The target is a CENP-V/GFA domain-containing protein from Alphaproteobacteria.

Target sequence: MSEEVTATCLCGAVRISCGKPVGPGGYCHCEDCRKSTGSAFGVNIPFEVGEFRVISGEVGSFTKTADSGNELTRHFCSKCGSPLYGTSPQHPGRVYVKAGIIDQPSLVRPASQSWCQSKVEWSAIDPGLLSYPRGTN

Starting nanobody, numbered sequentially along the chain: EVQLVESGGGLVQPGGSLTLSCAASGFTFSSFVMAWYRQAPGKKRELVAGIDSSSSTYYMDSVKGRFTISRDNAKNSVYLQMNSLRAEDTAVYYCAAFDLTGPRPSAYWGQGTLVTVSS

This is the structural model for those sequences.
């Protein structure tokens, strides 16, 4: 049995059918994730591109190459600005949905954290999570 | 309608070489990430090699130094040169195309071409 996940932006204009998560996801403490979300970190849940479908709404995008050399395209609602999901050519079969826009929060449970060397001091995350100083291995 | 047609699969001895080709149509080829995946019996499909719109390449560890992905945007084609083949490279190889920067990320797959590496 699959448990379908859906996501909705703040204003409701963008609606997404995500499919089933392909992993538990994680926190990212890098500066790009902090700036793109306006938060201490980003939280991303991976889905298969083939099951991912934007049902309605207009989505904007911004592509940036990180210091690691990884290209990342971040997508957001064109109307309200909600960060929605990201894609990368290094993992082309995956779409990384922001956990905060997921309509069924009980169906996701992030299990790792990355870029801990960039973590802000005032952010407290469970120290038992699998932690990486930089990108995940 | 997007179409990806693979060719070049076959039977080859260990240590041999093979070139896979994928002809694409029905989309703006130069803006897509192109990739080769493979699936061996009883295993999950895995990314073998990818090449983005800027021709930057990515390889799984076990094929680095042996396989080379390339693209020819004028011919709407992507290639996988496979050298020093091993029995564990035996699989069905799939061409894949990904639109990752547009407002609706999507994936398209070819039918696959069988590569058998056997004495």
């Amino acid at each position: 049995m699959s448990e379908e996940v859906t996501a909705t932006c703040l204003c409701g204009a963008v609606r997404i059918s995500c499919g089933k998560p392909v992993g538990p996801g994680g926190y990212c403490h890098c500066e790009d994730c902090r700036k793109s979300t306006g938060s201490a970190f980003g939280v991303n849940i991976p889905f298969e591109v083939g099951e991912f479908r934007v049902i309605s709404g207009e989505v904007g995008s911004f592509t940036k190459t990180a210091d690691s050399g990884n290209e990342l395209t971040r997508h957001f609602c064109s109307k309200c600005g909600s960060p929605l999901y990201g894609t990368s050519p290094q993992h082309p079969g995956r779409v990384y949905v922001k956990a905060g826009i997921i309509d069924q929060p009980s169906l996701v449970r992030p299990a790792s954290q990355s870029w801990c060397q960039s973590k802000v001091e005032w952010s407290a995350i469970d120290p038992g999570l699998l932690s990486y100083p930089r990108g995940t291995n | 309608e997007v179409q990806l047609v693979e060719s070049g699969g076959g039977l080859v001895q260990p240590g041999g070489s093979l070139t896979l080709s994928c002809a694409a149509s029905g989309f703006t080829f130069s803006s897509f990430v192109m990739a080769w995946y493979r699936q061996a019996p009883g295993k999950k499909r895995e990314l073998v090699a990818g090449i983005d719109s800027s021709s930057s390449t990515y390889y799984m560890d076990s094929v680095k130094g042996r396989f080379t992905i390339s693209r020819d945007n004028a011919k709407n084609s992507v290639y996988l040169q496979m050298n020093s083949l091993r029995a564990e490279d035996t699989a069905v190889y799939y061409c894949a195309a990904f639109d990752l920067t547009g407002p609706r990320p999507s994936a398209y797959w070819g039918q696959g071409t069988l590569v058998t590496v056997s004495s």

All structures and effects described here are predictions from a structural model, plausible but not verified by measurement.

## Trial 1: L100F

The substitution L100F, in the binder's CDR3 loop, is predicted to weaken binding greatly. In the starting design, L100 rests against target T87 and P92 and forms a backbone hydrogen bond to T87. With phenylalanine, the binder has no reliable placement, which suggests that a larger, rigid ring suits this site poorly. The starting design remains the current lead.

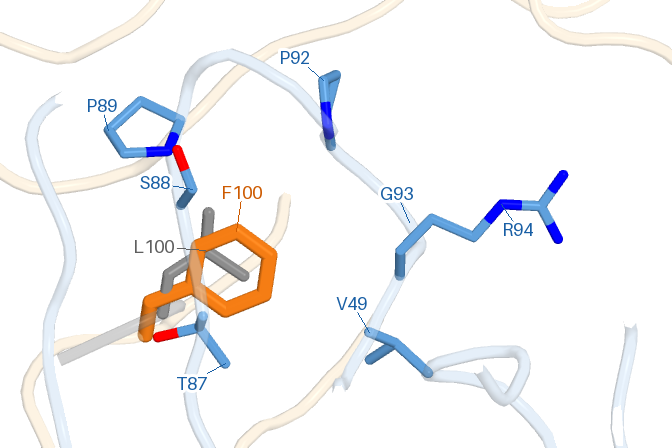
L100F near target T87, P89 and P92, with the old side chain in gray, the new one in orange and target residues in blue. Throughout, dashed lines are the polar contacts of just the one model drawn; the description keeps to bonds found in a majority of the models.

## Trial 2: F98Y and P105W

Together, F98Y and P105W in CDR3 give a large predicted loss. Binder F98 normally lies against target P92 and G93, and binder P105 against target F52, Y85 and T87. The variant has no dependable binding geometry. Burying an added hydroxyl or fitting a bulky indole in place of proline could each be costly, but their effects cannot be separated.

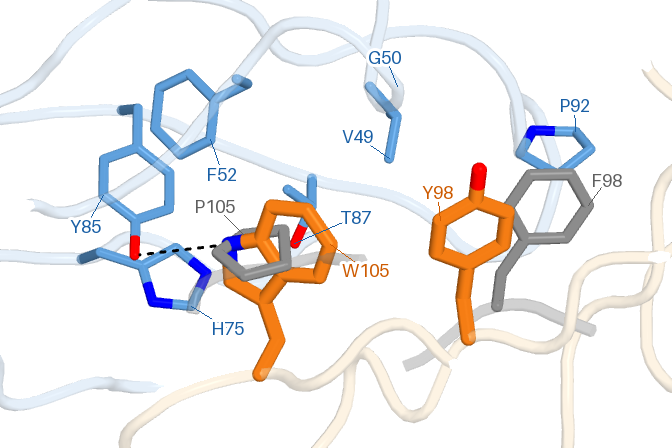
F98Y and P105W, with target F52, Y85, T87 and P92.

## Trial 3: L100K

The L100K variant is predicted to bind far more weakly. Leucine's branched hydrocarbon, which covers target T87 and P92, gives way to a flexible, charged chain, and no convincing complex emerges. A likely reason is that lysine would have to shed water here without an acidic partner to compensate.

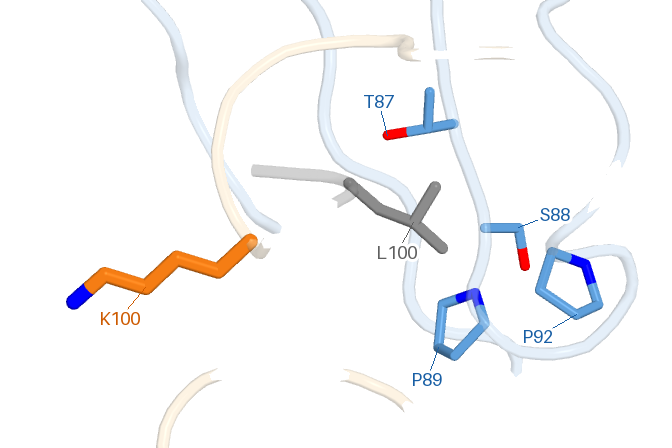
L100K laid onto the earlier design's pose, beside target T87 and P92.

## Trial 4: S106G

S106G, in CDR3, is predicted to be severely damaging. Binder S106 only grazes target V49, so its contacts do not explain why the variant cannot be placed with confidence. Glycine may make the loop too flexible to hold its binding shape.

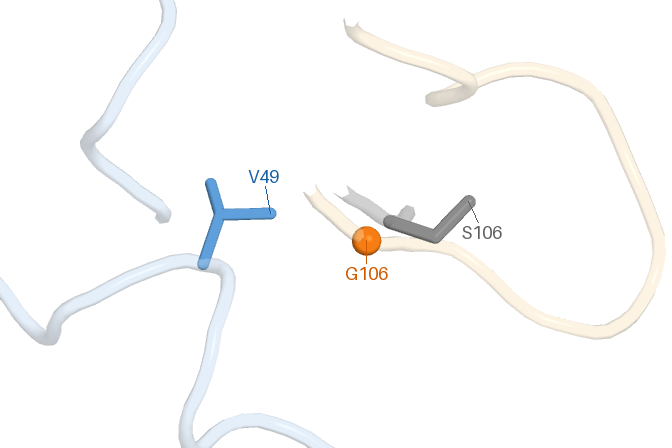
S106G superimposed on the earlier design's pose, near target V49.

## Trial 5: Y58W and F98V

Combining Y58W in CDR2 with F98V in CDR3 brings a large predicted loss. Binder Y58 lies against target P89 and Q90, while binder F98 covers target P92 and G93. Aromatic faces pack well against proline rings, so enlarging one and removing the other may spoil the fit. The variant's placement is uncertain, and neither substitution can be blamed alone.

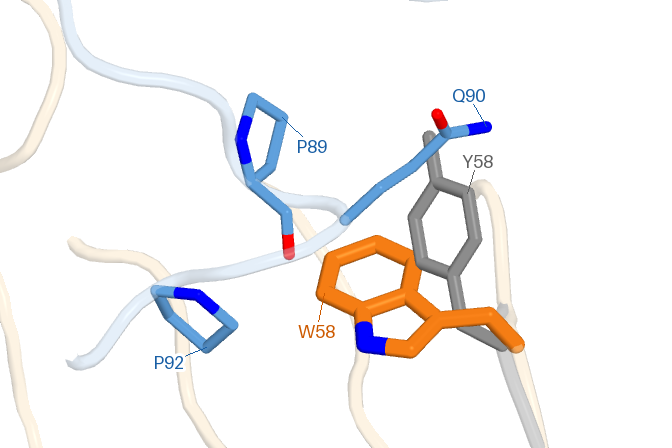
Y58W laid onto the earlier design's pose, with target P89, Q90 and P92.

## Trial 6: T101H

T101H, in CDR3, is predicted to be tolerated, leaving binding about the same. Threonine touches target T73 and makes a backbone hydrogen bond to target S61. Histidine instead leans on target E71 and hydrogen bonds to it. The exchange appears to be an even one, and the starting design stays the current lead.

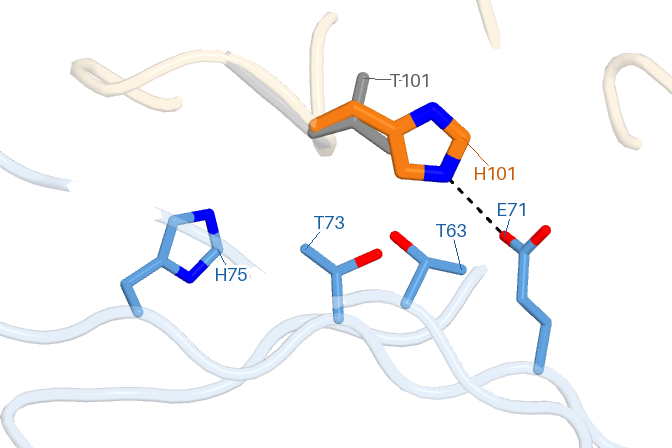
T101H, with target E71, T73 and H75.

## Trial 7: T101K and P103R

With T101K and P103R in CDR3, the nanobody is predicted to bind more tightly. K101 trades threonine's contacts for a salt bridge with target E71. R103 loses the backbone hydrogen bond that proline makes to target Y85, and only brushes target V54, G57, E58 and Y85. The new charge pair is a plausible source of the gain, although neither substitution is tested alone. Both enter the current lead.

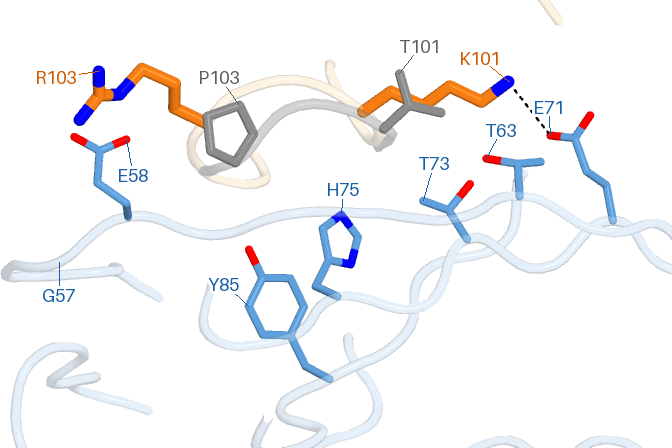
T101K and P103R, with target G57, E58, E71 and Y85.

## Trial 8: R103Y

R103Y is predicted to weaken binding. In place of arginine's glancing contacts, tyrosine packs against target V59 and makes a backbone hydrogen bond to target Y85. However, binder P105 loses contact with target V95. The ring may shift the loop, gaining local contacts at the expense of the fit nearby. The current lead keeps R103.

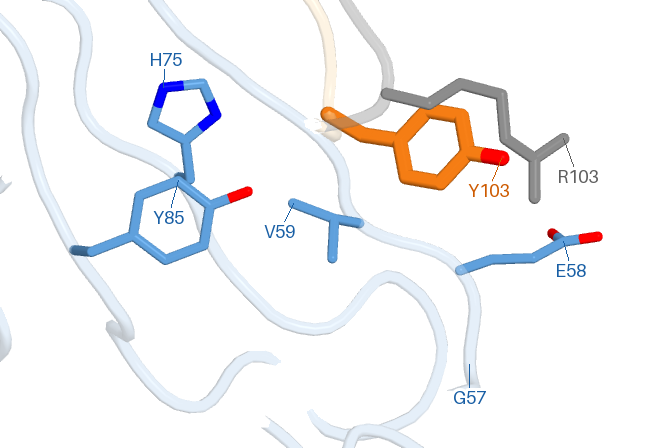
R103Y, with target G57, V59 and Y85.

## Trial 9: D52V, L100H and K101N

D52V in CDR2, made alongside L100H and K101N, is predicted to be highly damaging. In the current lead, D52 touches target P89, L100 covers target T87 and P92, and K101 pairs with target E71. The variant yields no trustworthy complex. Asparagine cannot form the salt bridge, and histidine puts a polar ring at an already sensitive position, but each substitution's share of the loss is unknown.

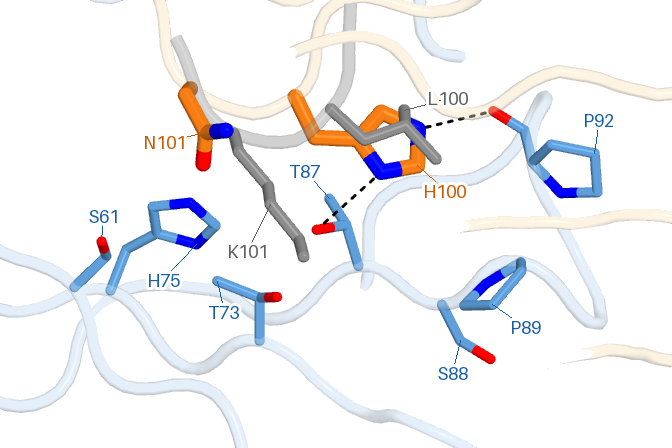
L100H and K101N, with target T73, H75, T87 and P92.

## Trial 10: S56R

S56R, in CDR2, gives a predicted gain. Serine makes no lasting contact with the target, whereas arginine reaches target E71 and forms a salt bridge. Because it is made alone, this substitution accounts for the gain, probably through its length and positive charge. R56 joins the current lead.

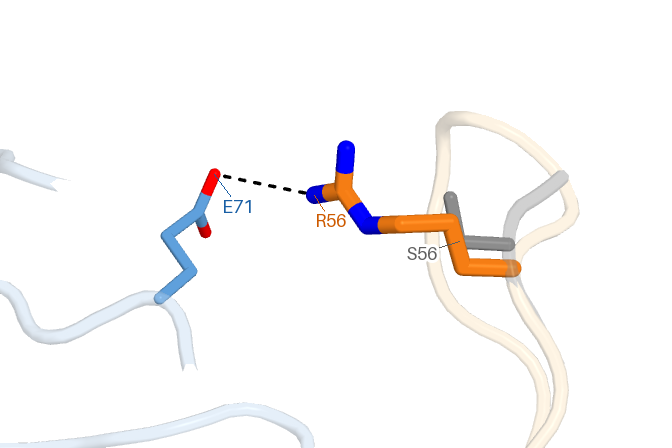
S56R beside target E71.

## Trial 11: Y58Q, R104Q and S106W

The combination of Y58Q, R104Q and S106W is predicted to strengthen binding. Binder Q58 gives up tyrosine's packing against target P89, still touches Q90, and hydrogen bonds to the backbone of both. Binder R104 lies against target R53, bringing like charges together. Neutral Q104 keeps that packing, presumably without the repulsion, and hydrogen bonds to the target backbone at F52 and V54. Binder W106 replaces serine's faint contact with target V49 by resting on target R53, a suitable partner for an aromatic ring.

Elsewhere, binder K101 and G102 gain backbone hydrogen bonds to target H75, and binder R103 settles against target V54. Binder V33 and L47 lose contact with target P92, and binder Y37 loses its hydrogen bond to the backbone of target G93. All three substitutions enter the current lead, though a net gain need not mean that each helps.

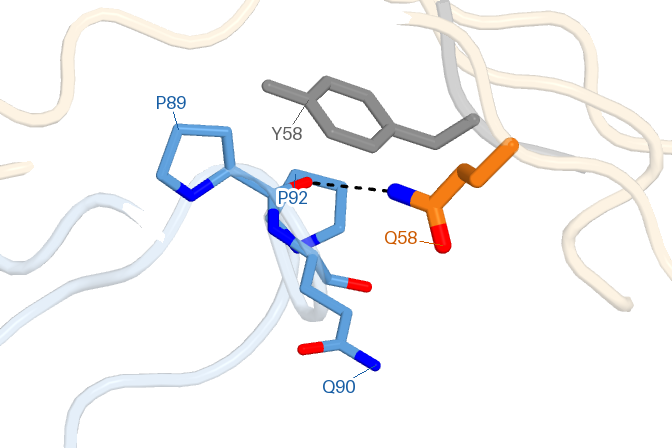
Y58Q, with target P89, Q90 and P92.

## Trial 12: R103A and Q104I

A large predicted loss follows from R103A and Q104I. In the current lead, R103 lies along target V54 and V59, hydrogen bonds to the backbone of target G57, and bonds through its own backbone to target Y85. Binder Q104 touches target R53 and engages the target backbone at F52 and V54. Alanine lacks arginine's reach and isoleucine lacks glutamine's amide, so either could explain why the variant finds no reliable placement. Neither is kept.

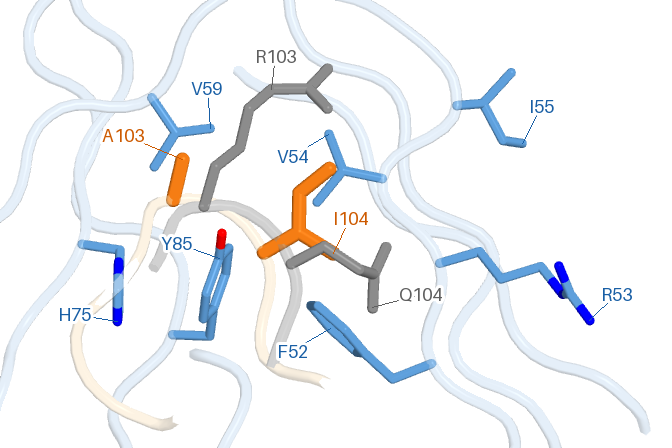
R103A and Q104I, with target F52, R53, V54 and V59.

## Trial 13: Q58Y

Restoring tyrosine with Q58Y is predicted to be advantageous. Glutamine's hydrogen bonds to the target backbone at P89 and Q90 give way to ring packing against both residues, and framework residue L47 of the binder regains contact with target P92. This patch appears to reward aromatic packing over those hydrogen bonds. The result also suggests that the gain in trial 11 comes from R104Q, S106W or both. Y58 returns to the current lead.

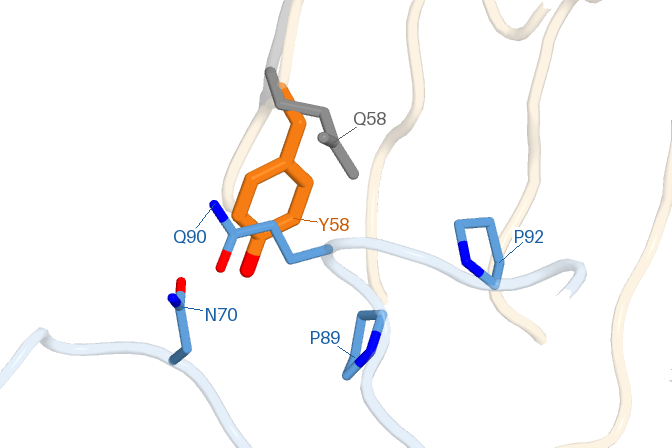
Q58Y, with target P89, Q90 and P92.

## Trial 14: R56T, K101R and R103P

The variant carrying R56T, K101R and R103P is predicted to bind more weakly. Binder R56 by now hydrogen bonds to the backbone of target G69, whereas threonine makes no persistent contact. R101 preserves lysine's salt bridge with target E71 and backbone hydrogen bond to target H75. P103 retains the backbone bond to target Y85 but loses arginine's contacts with target V54, G57 and V59. The contacts therefore point to positions 56 and 103, without isolating either. The current lead is unchanged.

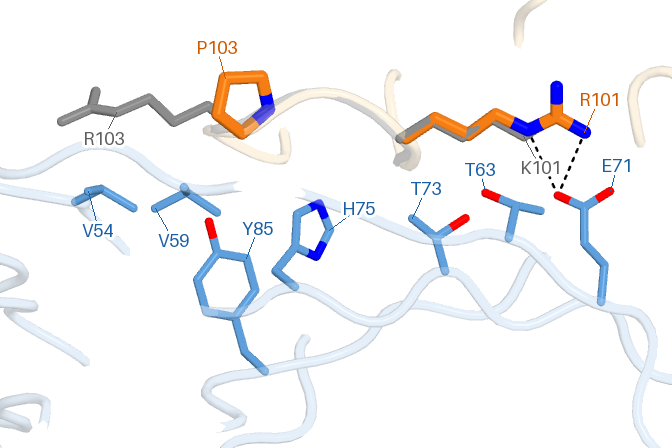
K101R and R103P, with target V54, V59, E71 and Y85.

## Trial 15: L100F

L100F, now made in the current lead, is again predicted to weaken binding greatly. This time the complex is defined. Phenylalanine keeps leucine's backbone hydrogen bond to target T87 and its packing against T87 and P92, and adds contacts with target S88 and P89. Meanwhile, binder P105 loses contact with target V95, as in trial 8. The larger ring may displace the rest of the loop, although the contacts do not fully explain so large a loss. Leucine stays.

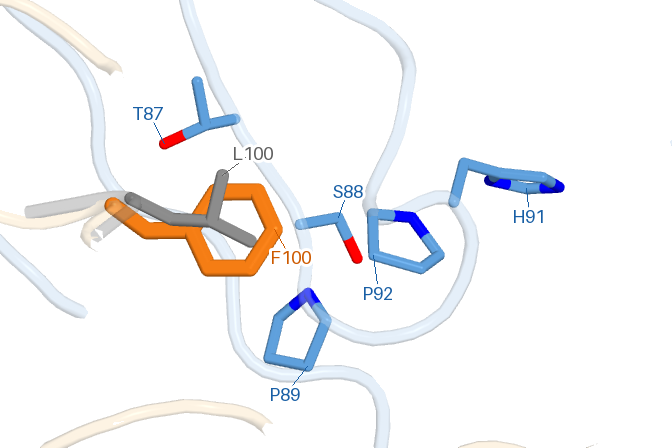
L100F, with target T87, S88, P89 and P92.

## What the predictions favor

The best design of the series is that of trial 13. It carries S56R, T101K, P103R, R104Q and S106W, has a confidently modelled interface, and is predicted to bind far more tightly than the starting nanobody.

Final sequence: EVQLVESGGGLVQPGGSLTLSCAASGFTFSSFVMAWYRQAPGKKRELVAGIDSSSRTYYMDSVKGRFTISRDNAKNSVYLQMNSLRAEDTAVYYCAAFDLKGRQPWAYWGQGTLVTVSS

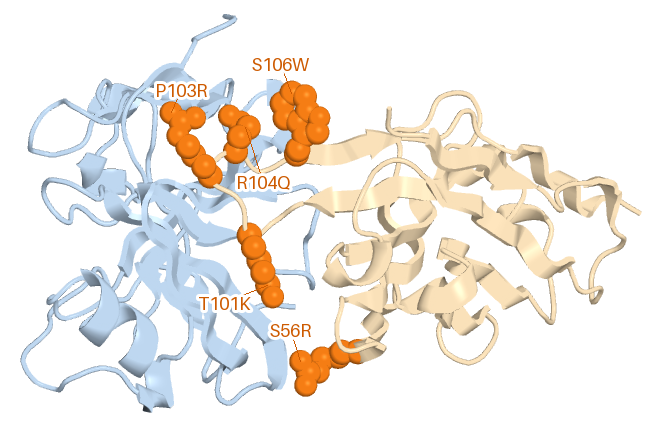
The whole final complex, with the target in pale blue, the binder in pale orange and the side chains that differ from the start as orange spheres.

The predictions favor closely fitted, largely nonpolar packing around target T87, P89 and P92, supplied by binder Y58, F98 and L100 with support from V33, L47 and D52. The compact binder P105 extends this packing to target F52, Y85 and V95.

Around this core, they favor long, positively charged side chains on the binder: arginine at 56, lysine at 101 opposite target E71, and arginine at 103 along target V54 and V59. Beside target R53, the preferred pair is a neutral hydrogen-bonding glutamine at 104 and an aromatic tryptophan at 106. The choices at 101, 104 and 106 rest on combined substitutions and are less certain individually.

The predictions argue against phenylalanine or lysine at binder position 100, glutamine at 58, tyrosine at 103 and glycine at 106. More tentatively, they discourage a positive charge at 104, changes to F98 or P105, and removing the polar side chains at 103 and 104 together.